Designing a minibinder against a Cro/CI family transcriptional regulator

The target, an Enterobacterales Cro/CI family regulator or possibly one domain of it: MQKVPLSDYVLANGQSKTAAELGMYQSAISKAIKHGRKVNVLIHDNGEIEAEEIRPFPSSSKRSDSRKDTDVLIQQ

The starting binder, 76 residues long: GPPRRYRRNVIITYRANGRRRRAPGIAIIEGNRATFTYRRRRVRHIEIRTFSSEADALRYVRRGVIDVDDDWEFKQ

Predicted starting complex, target first:
């Protein structure tokens, strides 16, 4: 089983094929790459693929950086 | 030594295509860090959250429902 970044998989296989294999719209694939989402494609020995996204919380984006309290307050 | 590892079945609520959705998921708690995993289509989503303490993480997960900030668009 191989694990490659989504952007690398798309470069090699195209957005249309990748989207179809994952059950997603092409626009979702395009947006994930554009926004730098941390997505890996898992390529099984039989050629089937799946994907995984690992998201730290708070996100690495700037949306949560203005909080003054702990992450616990963000969860409430 | 390593923190104790807790595993709980949970319900994950998220947004997809502008609608609130629910999926079965797994919460893994190790110290003050919780990992929430659920699957939609061929994509596994993994969100990592840090709490103020192990007790806070366990209290949050005890509710059985975890809200994640996920905005993926999926093919119908």
């Amino acid at each position: 089983m191989q694990k490659v970044p989504l952007s690398d998989y798309v470069l090699a296989n195209g957005q249309s094929k990748t989207a179809a294999e994952l059950g997603m719209y092409q626009s979702a694939i395009s947006k994930a790459i554009k926004h730098g989402r941390k997505v890996n494609v898992l390529i099984h020995d039989n050629g089937e693929i799946e994907a995984e996204e690992i998201r730290p919380f708070p996100s690495s984006s700037k949306r949560s950086d203005s909080r003054k309290d702990t992450d616990v307050l963000i969860q409430q | 030594g390593p923190p104790r590892r807790y595993r709980r079945n949970v319900i994950i609520t998220y947004r997809a295509n502008g609608r609130r959705r629910r999926a079965p998921g797994i919460a893994i708690i190790e110290g003050n860090r919780a990992t929430f995993t659920y699957r939609r289509r061929r994509v596994r989503h993994i969100e990592i959250r840090t709490f103020s303490s192990e007790a806070d993480a366990l209290r949050y997960v005890r509710r059985g429902v975890i809200d994640v900030d996920d905005d993926w668009e999926f093919k119908q």

The site centres on a target strand running from Ile49 to Pro56, where acidic Glu50, Glu52 and Glu53 lie among nonpolar Ala51 and Ile54 and basic Arg55. Beyond the strand, the target presents Phe57 and Pro58 in a loop, then Ser61 and Lys62 in a helix. Its stretch from Glu21 to Tyr25, together with Ala28, Ala32, Arg37 and Val39, completes the site.

Every structure and effect described here comes from a computer prediction of the complex, and none is measured. Each round makes replacements in the incumbent, the best design so far. All replacements are in the binder, as are residues not identified as the target's.

1. Compared with the starting design, K75P is computed to be positive for binding. With lysine at this loop position, the binder cannot be placed on the target with any confidence. Pro75 rests against target Gly23, Met24 and Tyr25, and its rigid, nonpolar ring plausibly suits that patch better than a flexible, charged chain. The variant becomes the incumbent.

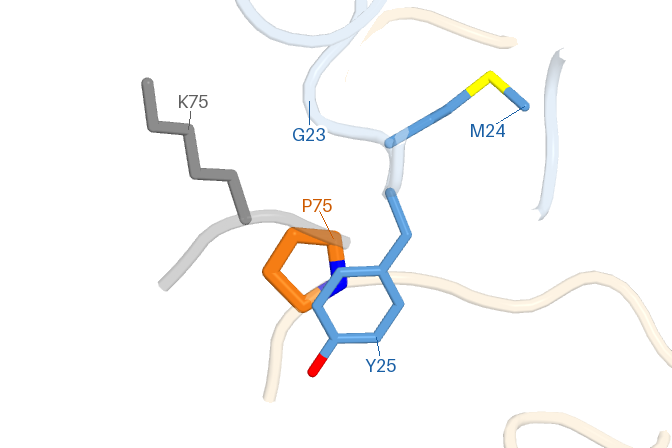
K75P beside target Gly23, Met24 and Tyr25, with the old side chain gray, the new one orange and target residues blue. In every panel, a dashed line is a polar contact in that particular model; the discussion ignores those that don't recur across predictions.

2. Due to V43F and D69N, the predicted interaction is undermined. Val43, in the binder's fourth strand, touches target Met24 and Ala51, and phenylalanine also reaches target Val39, Glu52 and Glu53. In a loop, Asn69 turns a glancing contact with target Arg55 into a backbone hydrogen bond, while Glu47 loses its salt bridge to that arginine. Wider contact is not necessarily better contact, though either replacement could be responsible. Both are dropped.

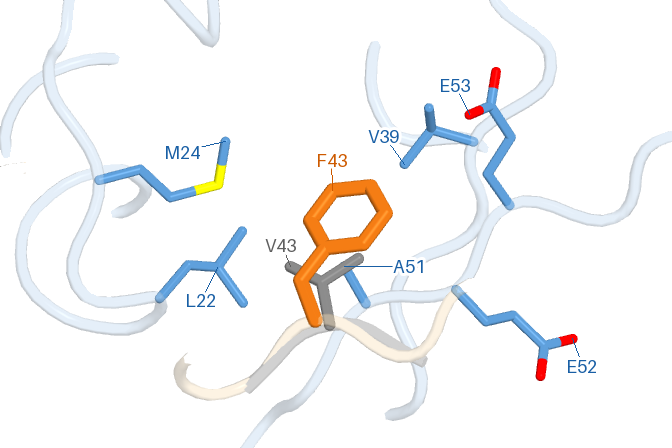
V43F among target Leu22, Met24, Val39, Ala51, Glu52 and Glu53.

3. With H45L, modelled binding holds about steady. Histidine and leucine alike only graze target Glu53 from the fourth strand. The binder shifts, and Arg41 and Arg42 lose contacts with target Gly23, Leu22 and Glu48 at no evident net cost. The incumbent stays.

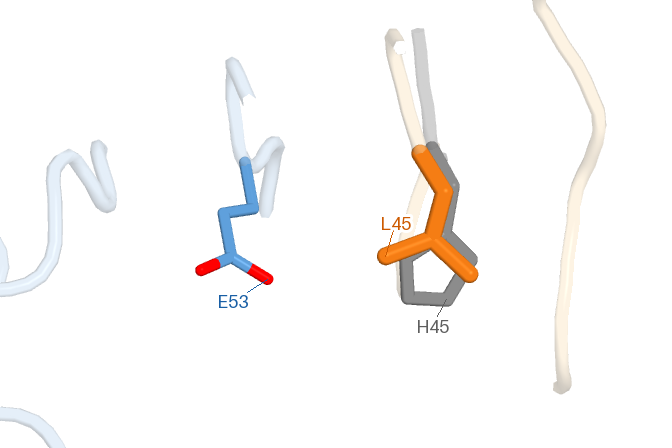
H45L next to target Glu53.

4. The computed result for E47Y is much tighter binding to the target. Glu47, on the fourth strand, forms a salt bridge with target Arg55 and touches target Phe57, whereas tyrosine lies against both. An aromatic ring can pair with a phenyl ring or with arginine's flat charged group, which may outweigh the lost salt bridge. As the binder resettles, Phe36 meets target Phe57 and Arg49 meets target Pro58, although Trp72 gives up a hydrogen bond to target Glu53. Tyr47 is carried forward.

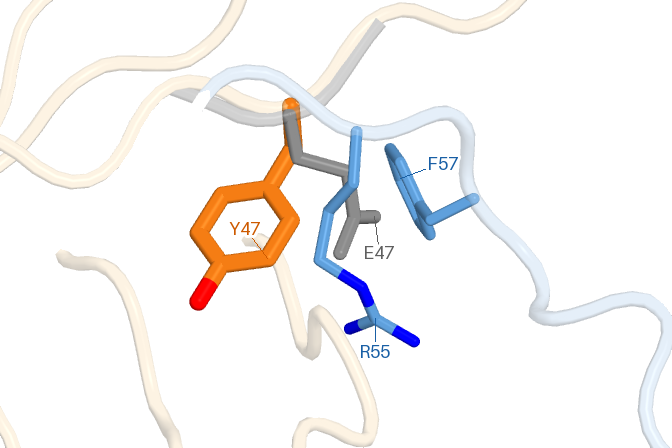
E47Y with target Arg55 and Phe57.

5. All told, the W72D variant is predicted to bind the target more weakly. Neither residue makes a lasting target contact from this loop position, so direct contacts do not explain the result. The binder moves, and Asp70 loses a salt bridge to target Arg37 while also escaping the like charge of target Glu53. Another acid may unsettle an already acidic loop. Trp72 is retained.

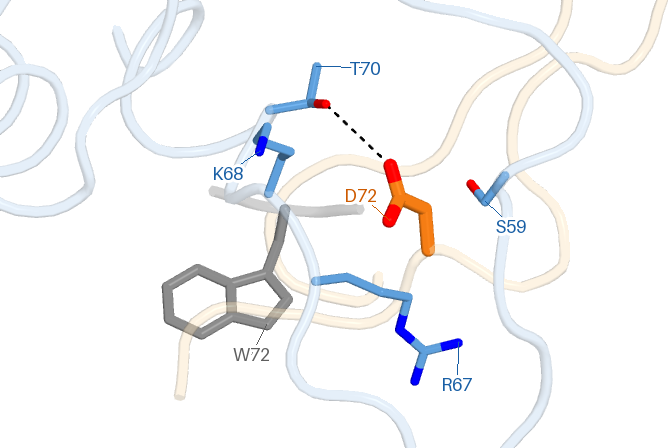
W72D near target Ser59, Arg67, Lys68 and Thr70, with the old binder laid onto the new pose.

6. Against the incumbent, R41A, R44D and I46W together are computed to be strongly negative for binding. Beforehand, loop residue Arg41 touches target Gly23, Arg44 forms salt bridges with target Glu50 and Glu52, and Ile46 sits against target Glu52 and Ile54. The backbones of Arg44 and Ile46 also hydrogen-bond to target Ala51, Glu53 and Arg55, pairing the strands as in a β-sheet. Afterwards, no reliable placement is found. Aspartate facing acids, or tryptophan crowding the paired strands, could be the cause, but the effects cannot be separated. All three are discarded.

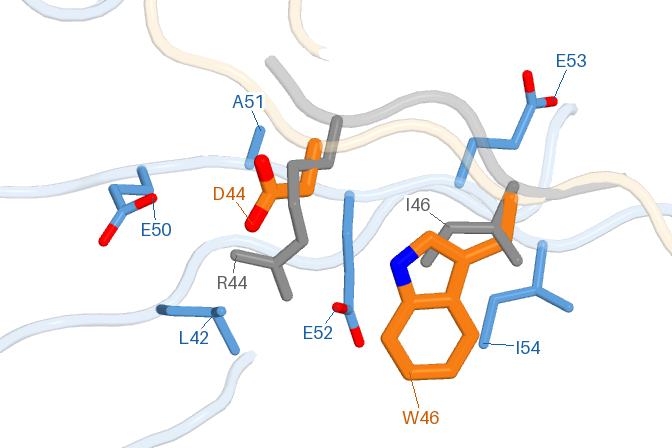
I46W and R44D by target Leu42 and Glu50 to Ile54, with the variant laid onto the earlier design's pose.

7. H45L and R49Y together undermine the modelled interaction. Leu45 only skims target Glu53 and Arg55. Further along the strand, Arg49 touches target Phe57 and Pro58, but tyrosine keeps only Phe57. The binder shifts, and Asp70 loses salt bridges to target Arg37 and Arg55, while Tyr47 and Asp71 gain polar contacts with the latter. Since H45L was neutral earlier, R49Y is the likelier cause. Neither is kept.

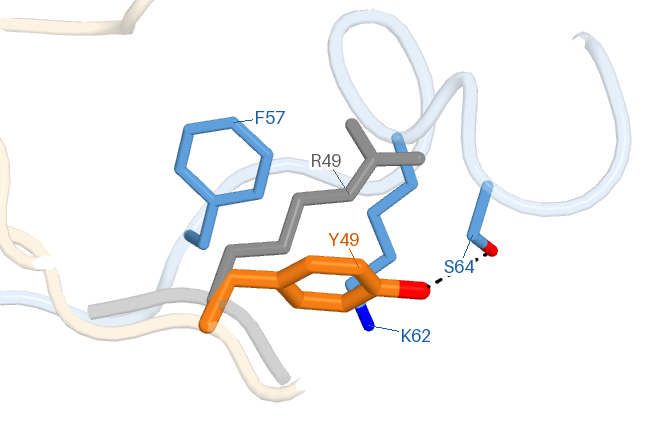
R49Y with target Phe57, Lys62 and Ser64, the old binder superimposed on the new pose.

8. With R49F alone, predicted binding weakens. Like tyrosine, phenylalanine keeps the contact with target Phe57, misses target Pro58 and moves the binder. Position 49 seems to prefer a flexible, polar chain to a rigid ring, even with an aromatic neighbour across the interface. The incumbent is unchanged.

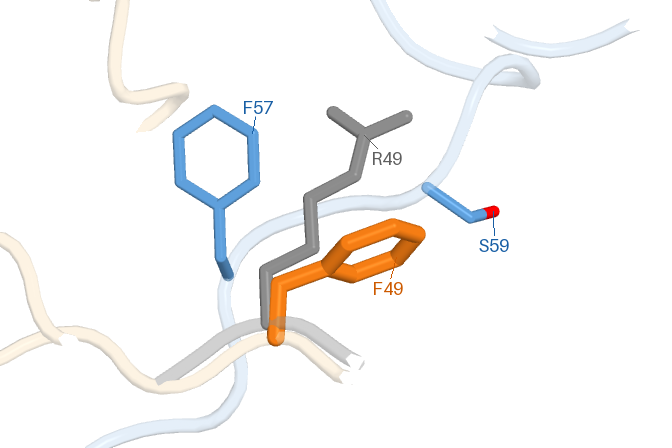
R49F with target Phe57 and Ser59, the old binder superimposed on the new pose.

9. For V68Y, the computation gives much weaker binding to the target. Val68, in a loop, brushes target Phe57, and tyrosine instead brushes target Arg55. In the altered arrangement Trp72 reaches target Ala28, but Phe36 parts from target Phe57. The larger residue may disturb the packing around that ring, which would explain why a position with so little direct contact matters. Val68 stays.

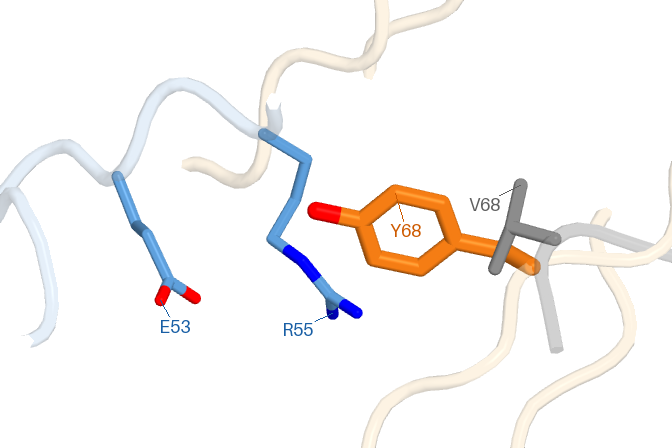
V68Y near target Glu53 and Arg55, with the old binder laid onto the new pose.

10. Overall, the variant with R42K, H45L and I48E is expected to bind the target more strongly. In the loop, Lys42 keeps arginine's contact with target Leu22 and its backbone bond to target Ala51. It loses the backbone bond to that leucine, but hydrogen-bonds to the backbone of target Glu21 and touches target Glu50. Leu45 remains marginal. Glu48, like isoleucine, lies against target Ile54 and pairs through its backbone with target Arg55 and Phe57. The binder also shifts, so that Asp69 and Asp71 engage target Arg55 and Trp72 meets target Ala28, while Arg41 and Asp70 lose contacts. No single replacement can be credited, and all three enter the incumbent.

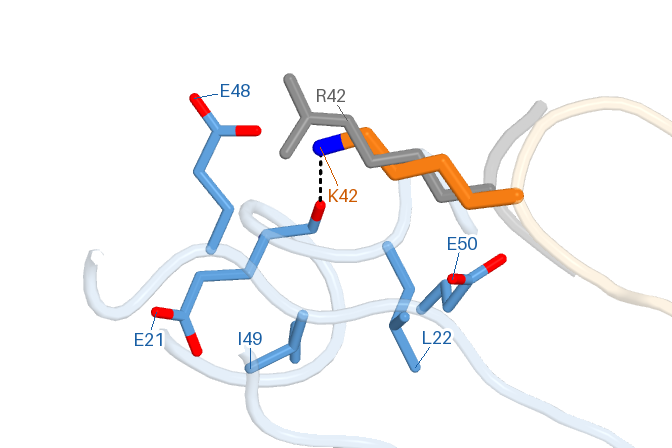
R42K among target Glu21, Leu22, Glu48, Ile49 and Glu50.

11. Relative to the incumbent, L45R, D71R and E73D are computed to be negative for binding. Arg45 gains a salt bridge to target Glu53 but comes close to the positive charges of target Arg37 and Arg55. Reversing the charge at loop position 71 removes salt bridges to those same arginines. Residue 73 leaves target Tyr25 and pairs with target Arg37, near the like charge of target Glu53. Added positive charge probably suits this patch poorly, and the set is dropped.

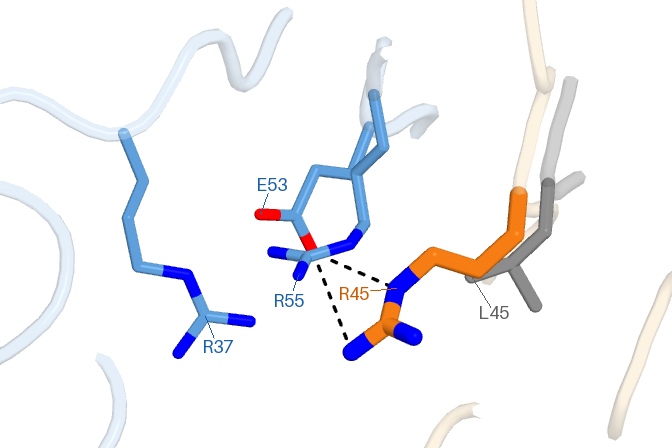
L45R with target Arg37, Glu53 and Arg55.

12. I66Q and D69A leave the predicted interaction largely undisturbed. Ile66, in the fifth strand, leans on target Phe57, which glutamine scarcely reaches. Ala69 keeps aspartate's backbone hydrogen bond to target Arg55, so that bond evidently needs no carboxylate. Val43 loses contact with target Met24, and Asp71 its salt bridge to target Arg37, with little apparent consequence. Neither replacement is adopted.

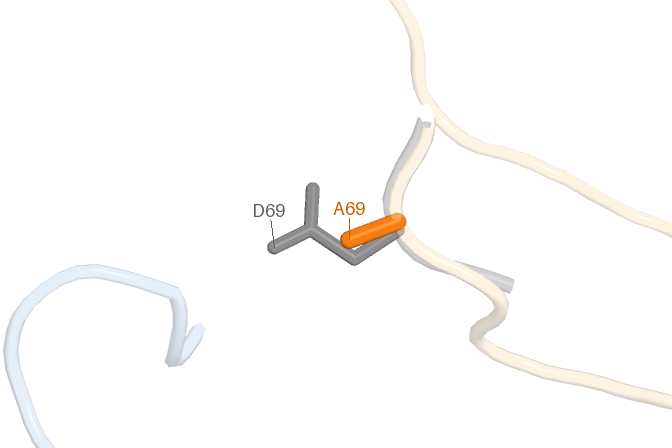
D69A, with the old binder laid onto the new pose and no target residue close enough to draw.

13. With I46V and R49E, predicted binding improves. Val46 preserves isoleucine's contacts with target Glu52 and Ile54, along with the strand pairing. Glu49 still touches target Phe57 but exchanges target Pro58 for a salt bridge with target Lys62. Tyr47 now reaches that proline, and Tyr60, in the binder's helix, meets target Lys62 and hydrogen-bonds to the backbone of target Ser61. The new charge pair is an appealing explanation, though valine may contribute too. Both are carried forward.

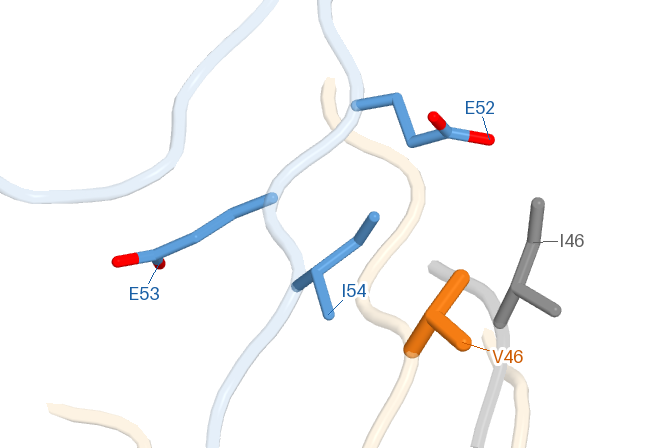
I46V against target Glu52, Glu53 and Ile54.

14. The computed result for R44H is essentially unaltered binding. Histidine gives up arginine's salt bridge with target Glu52 and instead touches and hydrogen-bonds to target Glu50. The backbone bonds to target Ala51 and Glu53 persist, and they may matter more here than a positive charge. Arg44 stays.

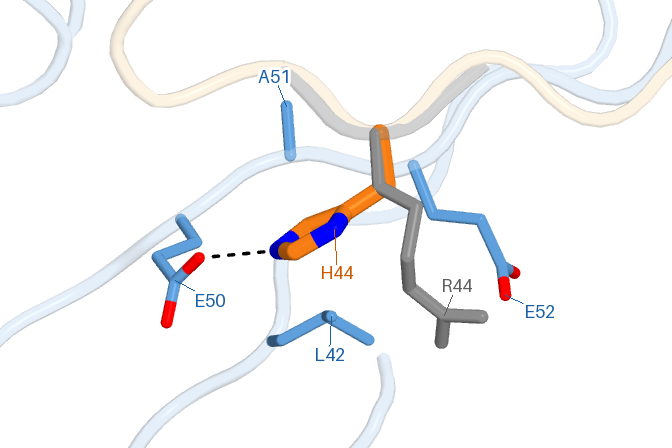
R44H with target Leu42, Glu50, Ala51 and Glu52.

15. All told, the R63V variant is modelled as binding about as well as the incumbent. Neither side chain at this helix position touches the target consistently, which fits the outcome, although Val68 slips away from target Phe57. The replacement is not kept.

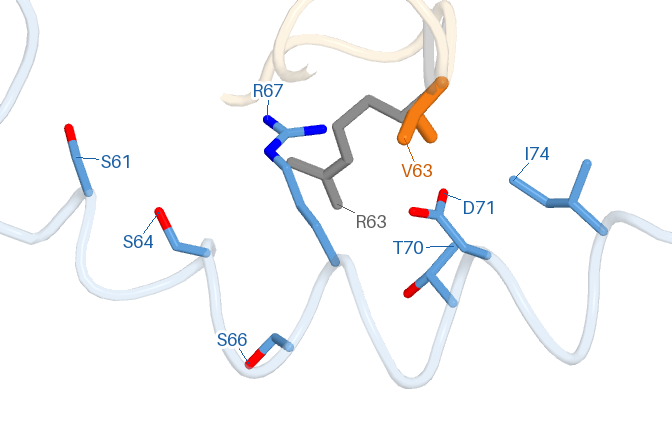
R63V with target Ser61, Ser64, Ser66, Arg67, Thr70, Asp71 and Ile74.

16. Set against the incumbent, R44N is computed to be roughly flat for binding. Asparagine also forgoes the salt bridge to target Glu52 and preserves the strand pairing, adding hydrogen bonds to target Glu50 and the backbone of target Ala51. A neutral hydrogen-bond donor appears to be enough beside these acids. The incumbent stands.

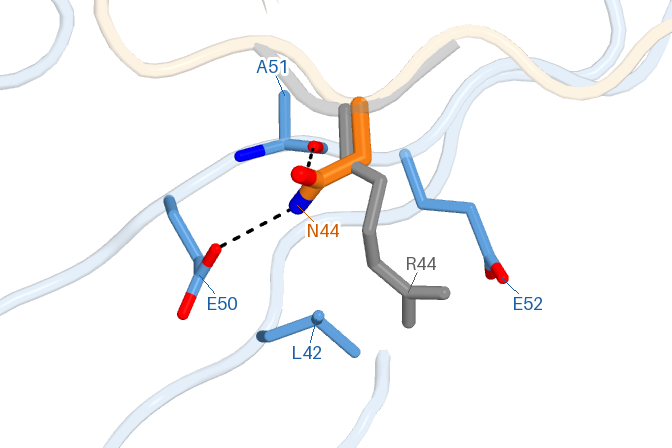
R44N with target Leu42, Glu50, Ala51 and Glu52.

17. Due to F36Y, E49R and F51Y, the modelled interaction is undermined. Tyr36, in the third strand, touches target Phe57 as phenylalanine does. Restoring Arg49 recovers its contact with target Pro58 but breaks the salt bridge to target Lys62. Loop residue 51 and Tyr60 also lose that lysine, and Tyr47 loses the proline. This reverses much of round 13 and supports a role for Glu49, without isolating it. None of the three is retained.

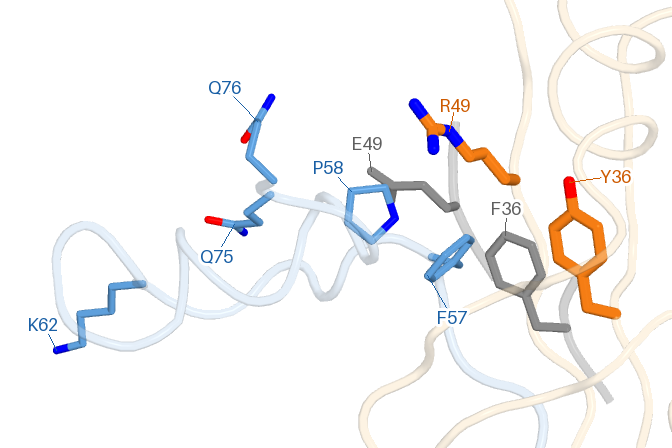
E49R and F36Y with target Phe57, Pro58, Lys62, Gln75 and Gln76.

18. With R39E, predicted binding stays about level. On the third strand, a salt bridge to target Glu50 becomes a meeting of like charges. Elsewhere, Asp69 gains a backbone hydrogen bond to target Arg55 and Trp72 loses its packing against target Glu53. The contacts do not clearly explain why the reversal is tolerated, although water can screen exposed charges. Arg39 remains.

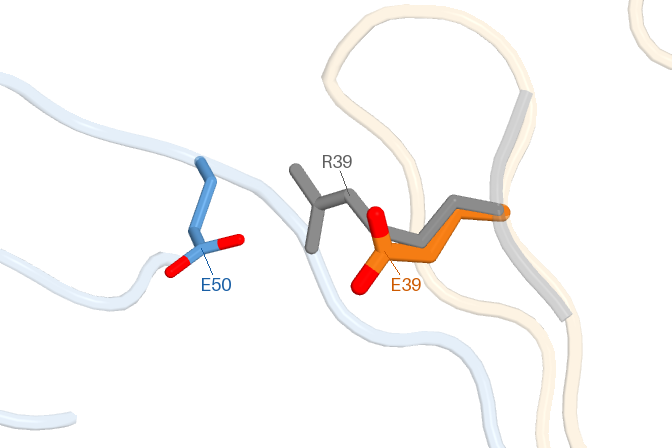
R39E facing target Glu50.

The best design overall is the incumbent from round 13, carrying R42K, H45L, I46V, E47Y, I48E, R49E and K75P. Its interface is modelled with confidence, and its predicted binding is far better than that of the starting design.

Its sequence: GPPRRYRRNVIITYRANGRRRRAPGIAIIEGNRATFTYRRRKVRLVYEETFSSEADALRYVRRGVIDVDDDWEFPQ

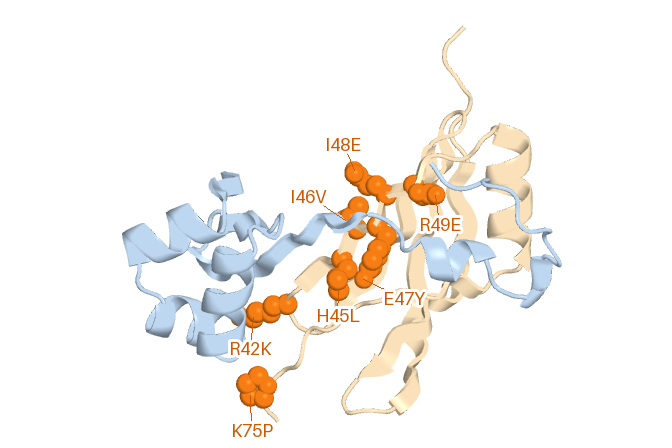
The final complex, with the target pale blue, the binder pale orange and side chains that differ from the start as orange spheres.

The predictions favor a binder whose residues 42, 44, 46 and 48 pair through the backbone with the target from Ala51 to Phe57. Position 44 accepts arginine, histidine or asparagine, all able to donate hydrogen bonds to the target's acids, and position 46 works with a branched aliphatic residue. The clearest single gains come from tyrosine at 47, against target Arg55 and Phe57, and proline at 75, against target Gly23 to Tyr25.

In the favored design, Phe36, Tyr60, Ile66 and Val68 also surround target Phe57, while Val43, Trp72 and Phe74 cover target Met24. Acids meet the target's bases, with Glu49 at its Lys62 and Asp71 at its Arg37 and Arg55.

The predictions argue against aromatic rings at 49, tyrosine at 68 and aspartate at 72. With less certainty, because these replacements came in groups, they also discourage bulky rings at 43 and 46, an acid at 44, and arginine at 45 or 71.